Interviewer: The target is Immunity protein 74 from Bacillota: MKITGGSNYIKFDLENGYVLKANGEMLVGNKFAVYRDSMKFWEAPHQNEEITEAQIIDIIEKVKRNTSNGTVQILFD

The starting nanobody, with both chains numbered sequentially, is: QVQLQESGGGLVQAGGSLRLSCAASGGTDSILLMGWFRQAPGKEREFVAASSLKDPTPYYADSVRGRFTISRDNAKNTVYLEMNSLKPEDTAVYYCAASGDWTVDPNDREVYGFWGQGTQVTVSS

This is the structural model for those sequences.
């Protein structure tokens, strides 16, 4: 899973054709806070599919495994 | 259009030191990440080091950790690579790279949208 972002957004690229773009904000100290309620829709070509709760939980678990010693600390909520 | 200018490459004896510079210009207010990659003859381009311009926490490849130091000057949008205890296997073209995005994985060269022309570093035995 590839994770990138800007000043007010984050992208979760699952590397299987699905990319989730969510809203959030950069915080001091290389932290990014994800607005959990913005995790809703996949980017094109899957924009007509809504992400499920199980998929959201899976992304969060993968982020925790992949960023425990990472360059940016990702916070949900 | 961001432009990256490397300098400081050259020929050095094993065990020696060298300092590379990379200055960014042209739309630099959009840069969140700067780093160094290198490519030896017959090998793929590999990650060396990176620094975020908003938080100077450095990231290093294992092969250079403890020998190389990345630093930055936010006022000049410039990153430096201080290379110590140089070895012949450090011989490569060193590329400066920059991204308008932050990433959790700065070793992924696909994240970097801007690249310098490269500067040759040659370490003789």
């Amino acid at each position: 899973m590839k994770i990138t972002g800007g000043s007010n957004y984050i992208k979760f690229d699952l590397e299987n054709g699905y990319v989730l773009k969510a809203n959030g904000e950069m915080l001091v100290g290389n932290k990014f806070a994800v607005y959990r309620d913005s995790m809703k829709f996949w980017e094109a070509p899957h924009q007509n599919e809504e992400i499920t709760e199980a998929q959201i939980i899976d992304i969060i678990e993968k982020v925790k495994r992949n960023t425990s010693n990472g360059t940016v600390q990702i916070l949900f909520d | 259009q961001v432009q990256l200018q490397e300098s400081g490459g050259g020929l050095v004896q094993a065990g020696g030191s060298l300092r590379l510079s990379c200055a960014a210009s042209g739309g630099t207010d959009s840069i969140l990440l700067m780093g160094w990659f290198r490519q030896a003859p017959g090998k793929e381009r590999e990650f060396v080091a990176a620094s975020s311009l908003k938080d100077p926490t450095p990231y290093y490849a294992d092969s250079v950790r403890g020998r190389f130091t990345i630093s930055r000057d936010n006022a000049k949008n410039t990153v430096y690579l201080e290379m110590n205890s140089l070895k012949p296997e450090d011989t490569a073209v060193y590329y400066c790279a920059a991204s308008g995005d932050w990433t959790v994985d700065p070793n992924d060269r696909e994240v970097y949208g801007f690249w310098g022309q490269g500067t040759q570093v040659t370490v003789s035995s």

Designer: All structures and binding effects here are model predictions, and none is an experimental finding.

Interviewer: What happens with W102V, in the binder's CDR3?

Designer: The calculation strongly disfavors it. In the parent, W102 lies against the target's I3, T4, G5, G6, I10, M26, F32, V72 and I74, and hydrogen-bonds to the backbone of G5 and G6. With valine there is no reliable binding pose, probably because so small a side chain cannot cover this largely nonpolar patch.

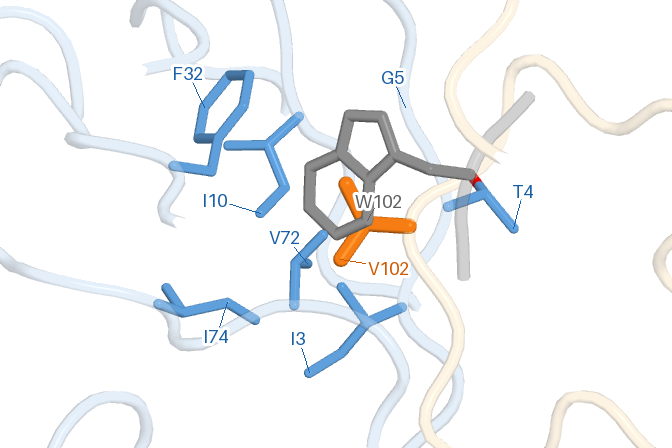
W102V, with the old side chain gray, the new one orange, and target residues including I3, I10 and F32 blue. Each close-up shows one of several predicted models, with close polar atoms joined by dashes; the discussion ignores those that don't recur across predictions.

Interviewer: And D55N, in CDR2?

Designer: The calculation is indifferent, so the parent stays. Asparagine still rests against the target's N30 but loses aspartate's hydrogen bond to that residue's backbone. Neither the bond nor the charge seems essential here.

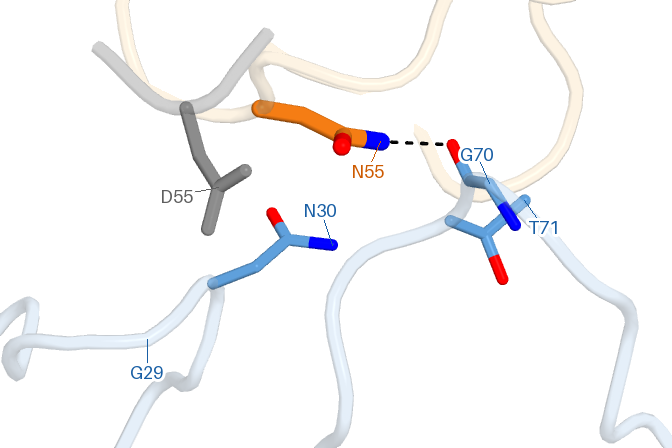
D55N beside the target's G29 and N30.

Interviewer: What about W102F?

Designer: This variant is heavily disfavored. As with valine, no dependable pose emerges. Phenylalanine is aromatic, but it is smaller than tryptophan and lacks the ring NH, so the site may need the indole's size, its hydrogen bonding, or both.

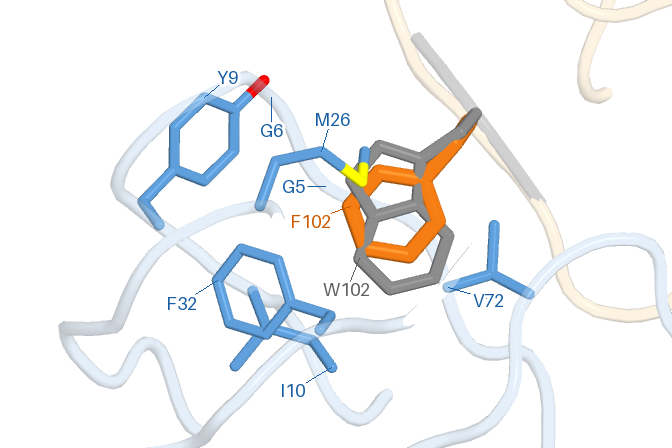
W102F with the target's G5, I10, M26 and F32.

Interviewer: How does T57H fare in CDR2?

Designer: It is favored and becomes the parent. Threonine only grazes the target's N30, whereas histidine packs against it and hydrogen-bonds to the backbone of G70. The longer, polar ring appears to bridge two target loops. Meanwhile the binder's D55 trades its packing on N30 for a bond to the target's G29 backbone, and the binder's P106 leaves the target's T71.

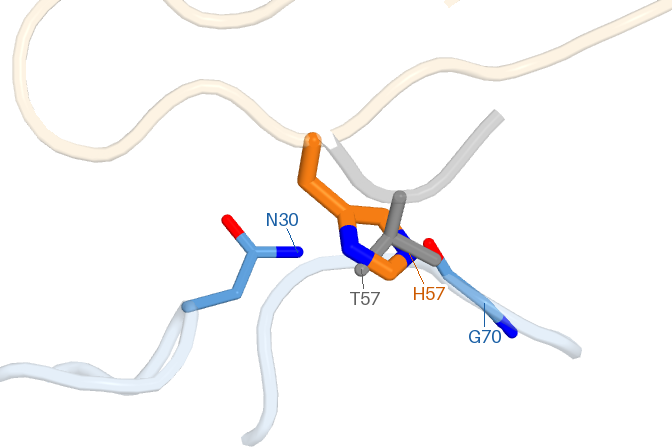
T57H with the target's N30 and G70.

Interviewer: What does L32V do in CDR1?

Designer: The calculation disfavors it. Leucine rests on the target's G6, while valine makes no stable contact, and several CDR2 contacts shift too. Glycine has no side chain to meet the binder halfway, so leucine's extra reach probably matters.

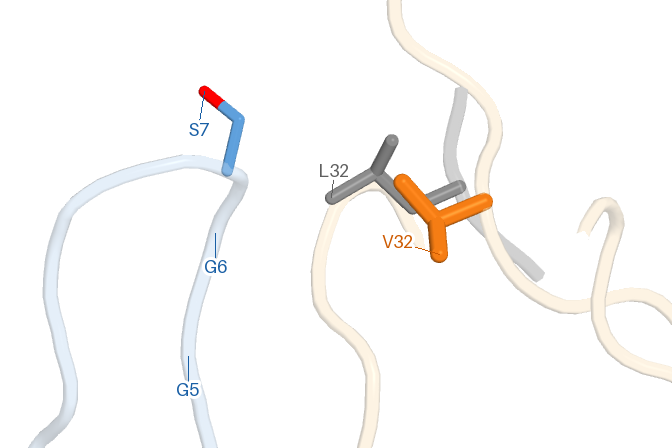
L32V near the target's G5, G6 and S7.

Interviewer: And H57N?

Designer: That swap is disfavored, so histidine stays. Asparagine holds neither the packing on the target's N30 nor the bond to G70, and the binder's Y59 loses its bond to N30. Taken with threonine, this suggests that polarity is not enough without the ring's shape and reach.

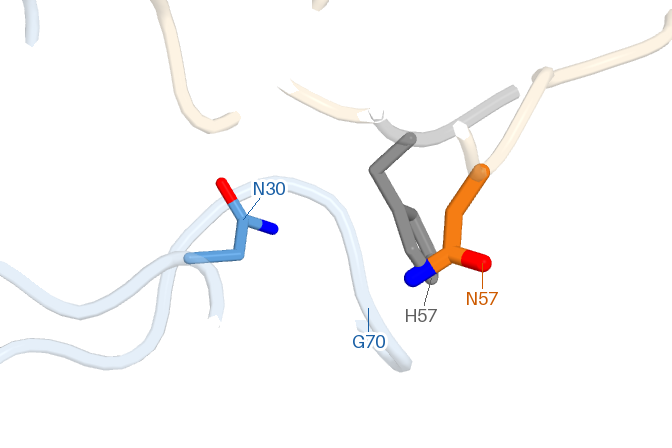
H57N alongside the target's N30 and G70.

Interviewer: How about Y59K, also in CDR2?

Designer: It is strongly disfavored by the calculation. Tyrosine hydrogen-bonds to the target's N30 and lies against G70 and T71. Lysine finds no lasting contact, and the binder's H57 comes off N30. A flexible, charged chain seems a poor substitute for a flat ring on these uncharged residues.

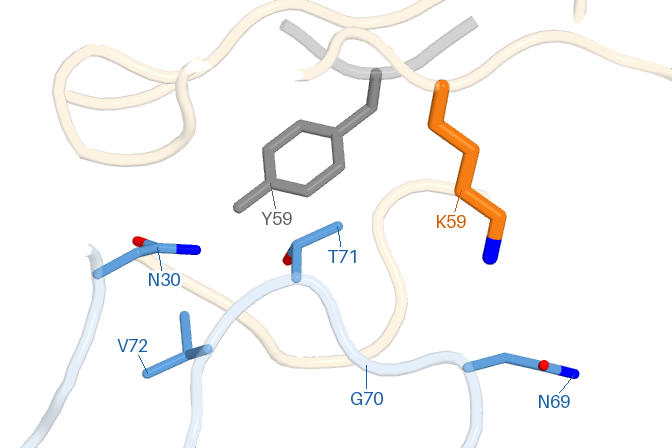
Y59K with the target's N30, G70 and T71.

Interviewer: And Y59S?

Designer: Also disfavored, though less severely. Serine has a hydroxyl but only brushes the target's T71, and the binder's H57 again leaves N30. Tyrosine's ring probably both supplies packing and carries its hydroxyl within bonding distance.

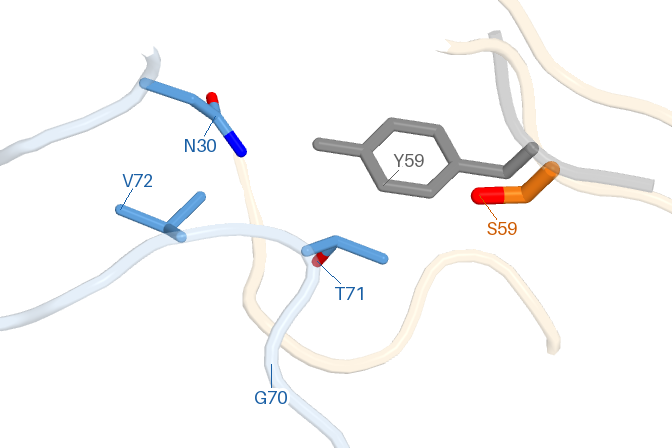
Y59S near the target's N30, T71 and V72.

Interviewer: What comes of D55L?

Designer: The calculation favors the parent. Aspartate bonds to the backbone of the target's G29 and N30. Leucine packs against N30 and V72 instead, while the binder's H57 and Y59 lose contacts with N30. Since asparagine was tolerated in the earlier parent, polarity may matter more than charge here.

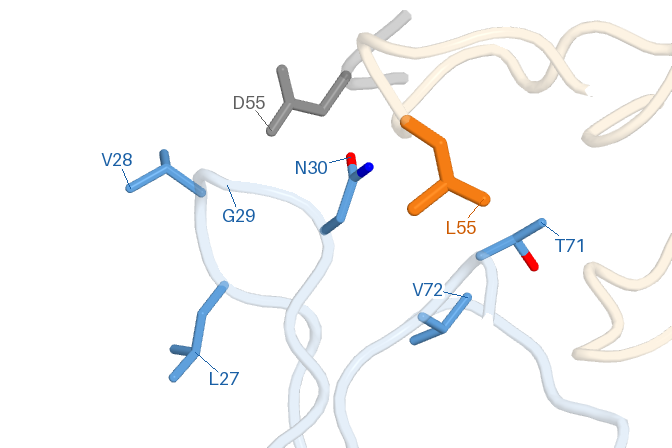
D55L with the target's G29, N30 and V72.

Interviewer: What about V104T, in CDR3?

Designer: This one is favored, and it is carried forward. Both residues pack on the target's I3 and share a backbone-to-backbone hydrogen bond with it, so the contacts don't explain the gain. Threonine keeps valine's branched shape, which suits an extended backbone, while adding a hydroxyl.

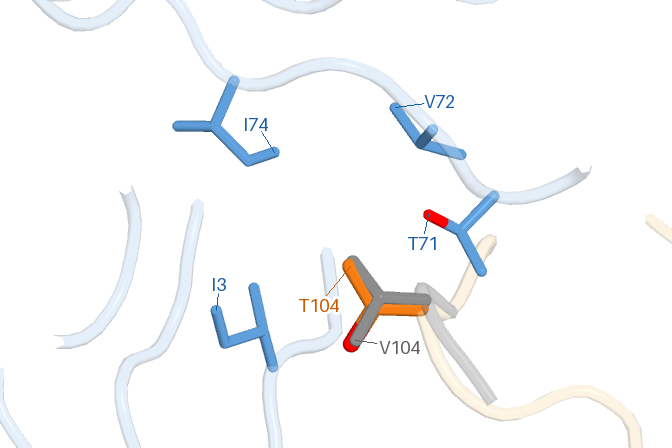
V104T beside the target's I3, V72 and I74.

Interviewer: And S52F, in CDR2?

Designer: The variant is disfavored. Serine hardly meets the target's N30. Phenylalanine reaches V72 and the binder's D55 gains contacts, but its H57 no longer packs on N30. The bulky ring may disturb the neighbouring fit more than its new contact is worth.

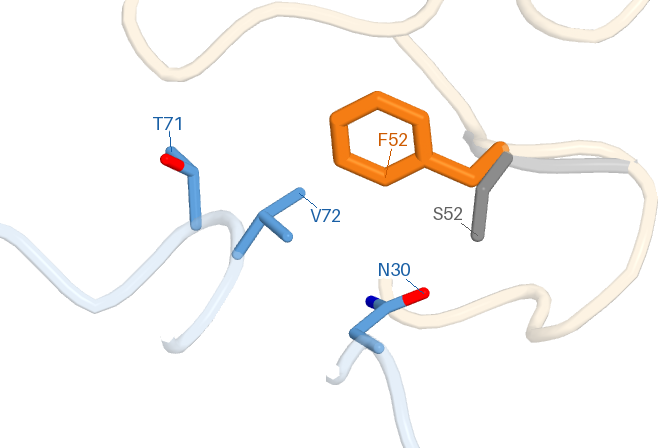
S52F with the target's N30, T71 and V72.

Interviewer: What does T103F do in CDR3?

Designer: The calculation disfavors it sharply. Threonine hydrogen-bonds to the backbone of the target's I3, and with phenylalanine the complex has no trustworthy pose. Losing the hydroxyl, crowding the target's strand, or both could be responsible.

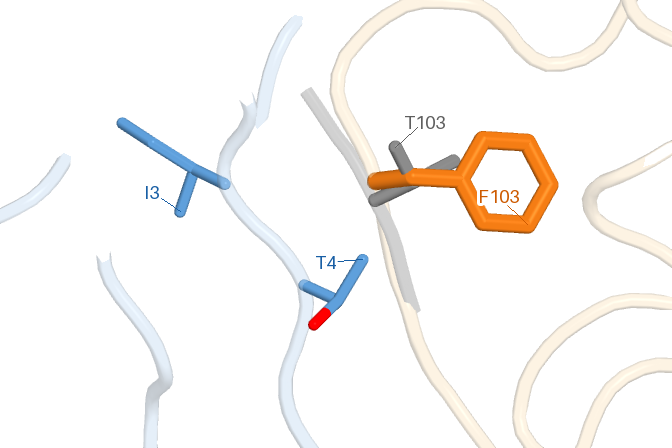
T103F next to the target's I3 and T4.

Interviewer: How does L32Y turn out?

Designer: It is disfavored, so leucine remains. Its packing on the target's G6 gives way to glancing contacts with G6, S7 and M26. With valine also losing, the position seems to need a particular fit that neither a shorter nor a larger side chain supplies.

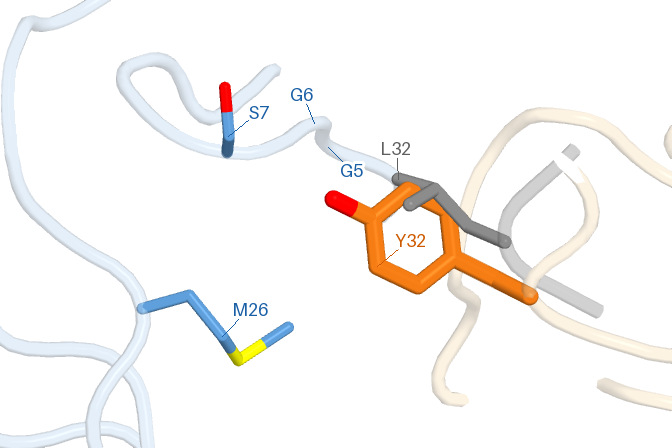
L32Y near the target's G6, S7 and M26.

Interviewer: And T104L?

Designer: The calculation disfavors leucine. It keeps both contacts with the target's I3 and adds packing on V72, but the binder's H57 and Y59 lose contacts with N30. Its extra length may nudge the nanobody out of position, which would fit the compact valine and threonine doing better.

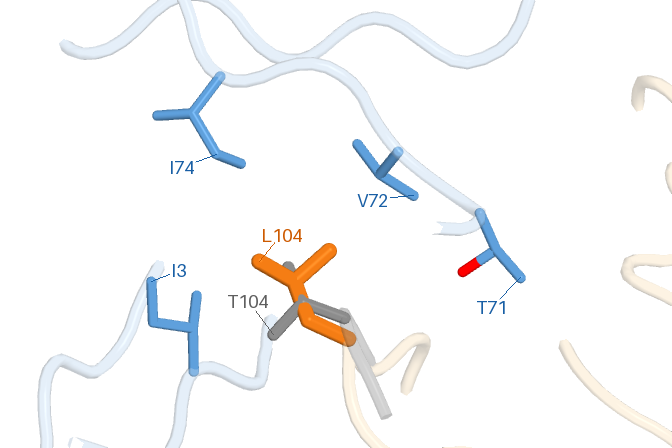
T104L with the target's I3, V72 and I74.

Interviewer: What about V111Q, in CDR3?

Designer: That variant is strongly disfavored. Valine only skims the target's T4, and glutamine skims K2 and T4. In CDR2, the binder's D55 loses its bond to G29 and H57 its packing on N30. The local contacts don't explain so large a drop, though valine might help hold CDR3 in shape.

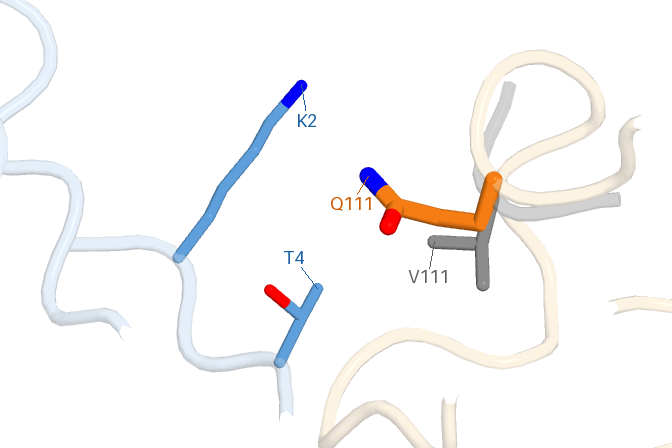
V111Q near the target's K2 and T4.

Interviewer: And D101E, in CDR3?

Designer: The calculation strongly favors it, making it the new parent. Aspartate only hydrogen-bonds to the target's Y9. Glutamate keeps that bond, adds one to T4, packs against T4, G5 and Y9, and forms a salt bridge with K11, although the binder's Y59 slips off the target's G70. One extra methylene apparently brings the same charge within reach of more partners.

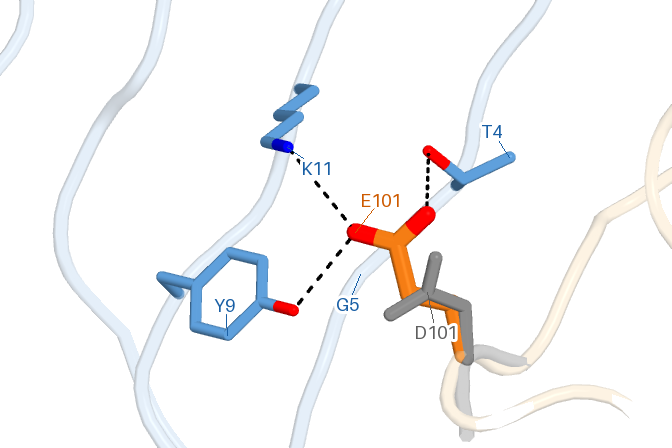
D101E with the target's T4, G5, Y9 and K11.

Interviewer: Which design comes out best overall?

Designer: The one carrying T57H, V104T and D101E, which is strongly favored over the start and has a confidently predicted interface. Its sequence is: QVQLQESGGGLVQAGGSLRLSCAASGGTDSILLMGWFRQAPGKEREFVAASSLKDPHPYYADSVRGRFTISRDNAKNTVYLEMNSLKPEDTAVYYCAASGEWTTDPNDREVYGFWGQGTQVTVSS

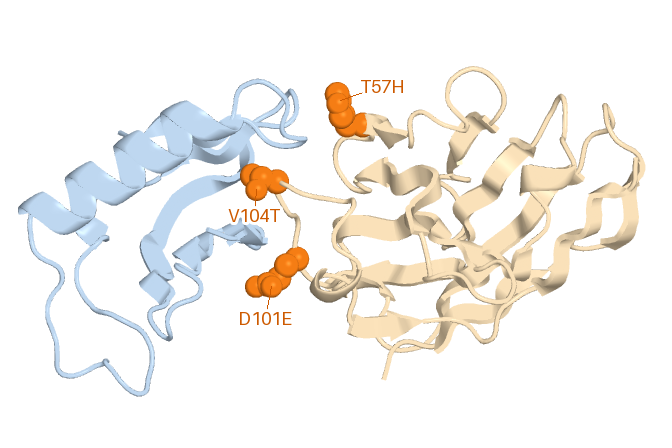
The final complex, with the target pale blue, the binder pale orange, and the side chains that differ from the start as orange spheres.

Interviewer: So what does this target want from a binder?

Designer: The predictions favor a CDR3 laid along the target's strand from K2 to G5. The binder's W102 covers the nonpolar patch, T103 bonds to the backbone of the target's I3, and a compact T104 pairs with that same residue. Position 101 does best with glutamate, an acid long enough to reach the target's K11. The binder's D108 and E110 form salt bridges with the target's K2, though no swap tests them.

Around that core, the calculation prefers leucine at 32 against the target's G6, a polar residue at 55 by G29, and histidine at 57 against N30. It also prefers tyrosine at 59 and valine at 111, although neither is a firm contact in the final model.

Avoid shrinking W102, adding bulk at 52, 103 or 104, or putting lysine at 59 or glutamine at 111. Be wary of extra hydrophobic contact for its own sake: three variants newly reach the target's V72, and each dislodges the binder's H57 from N30 and is predicted to bind less well.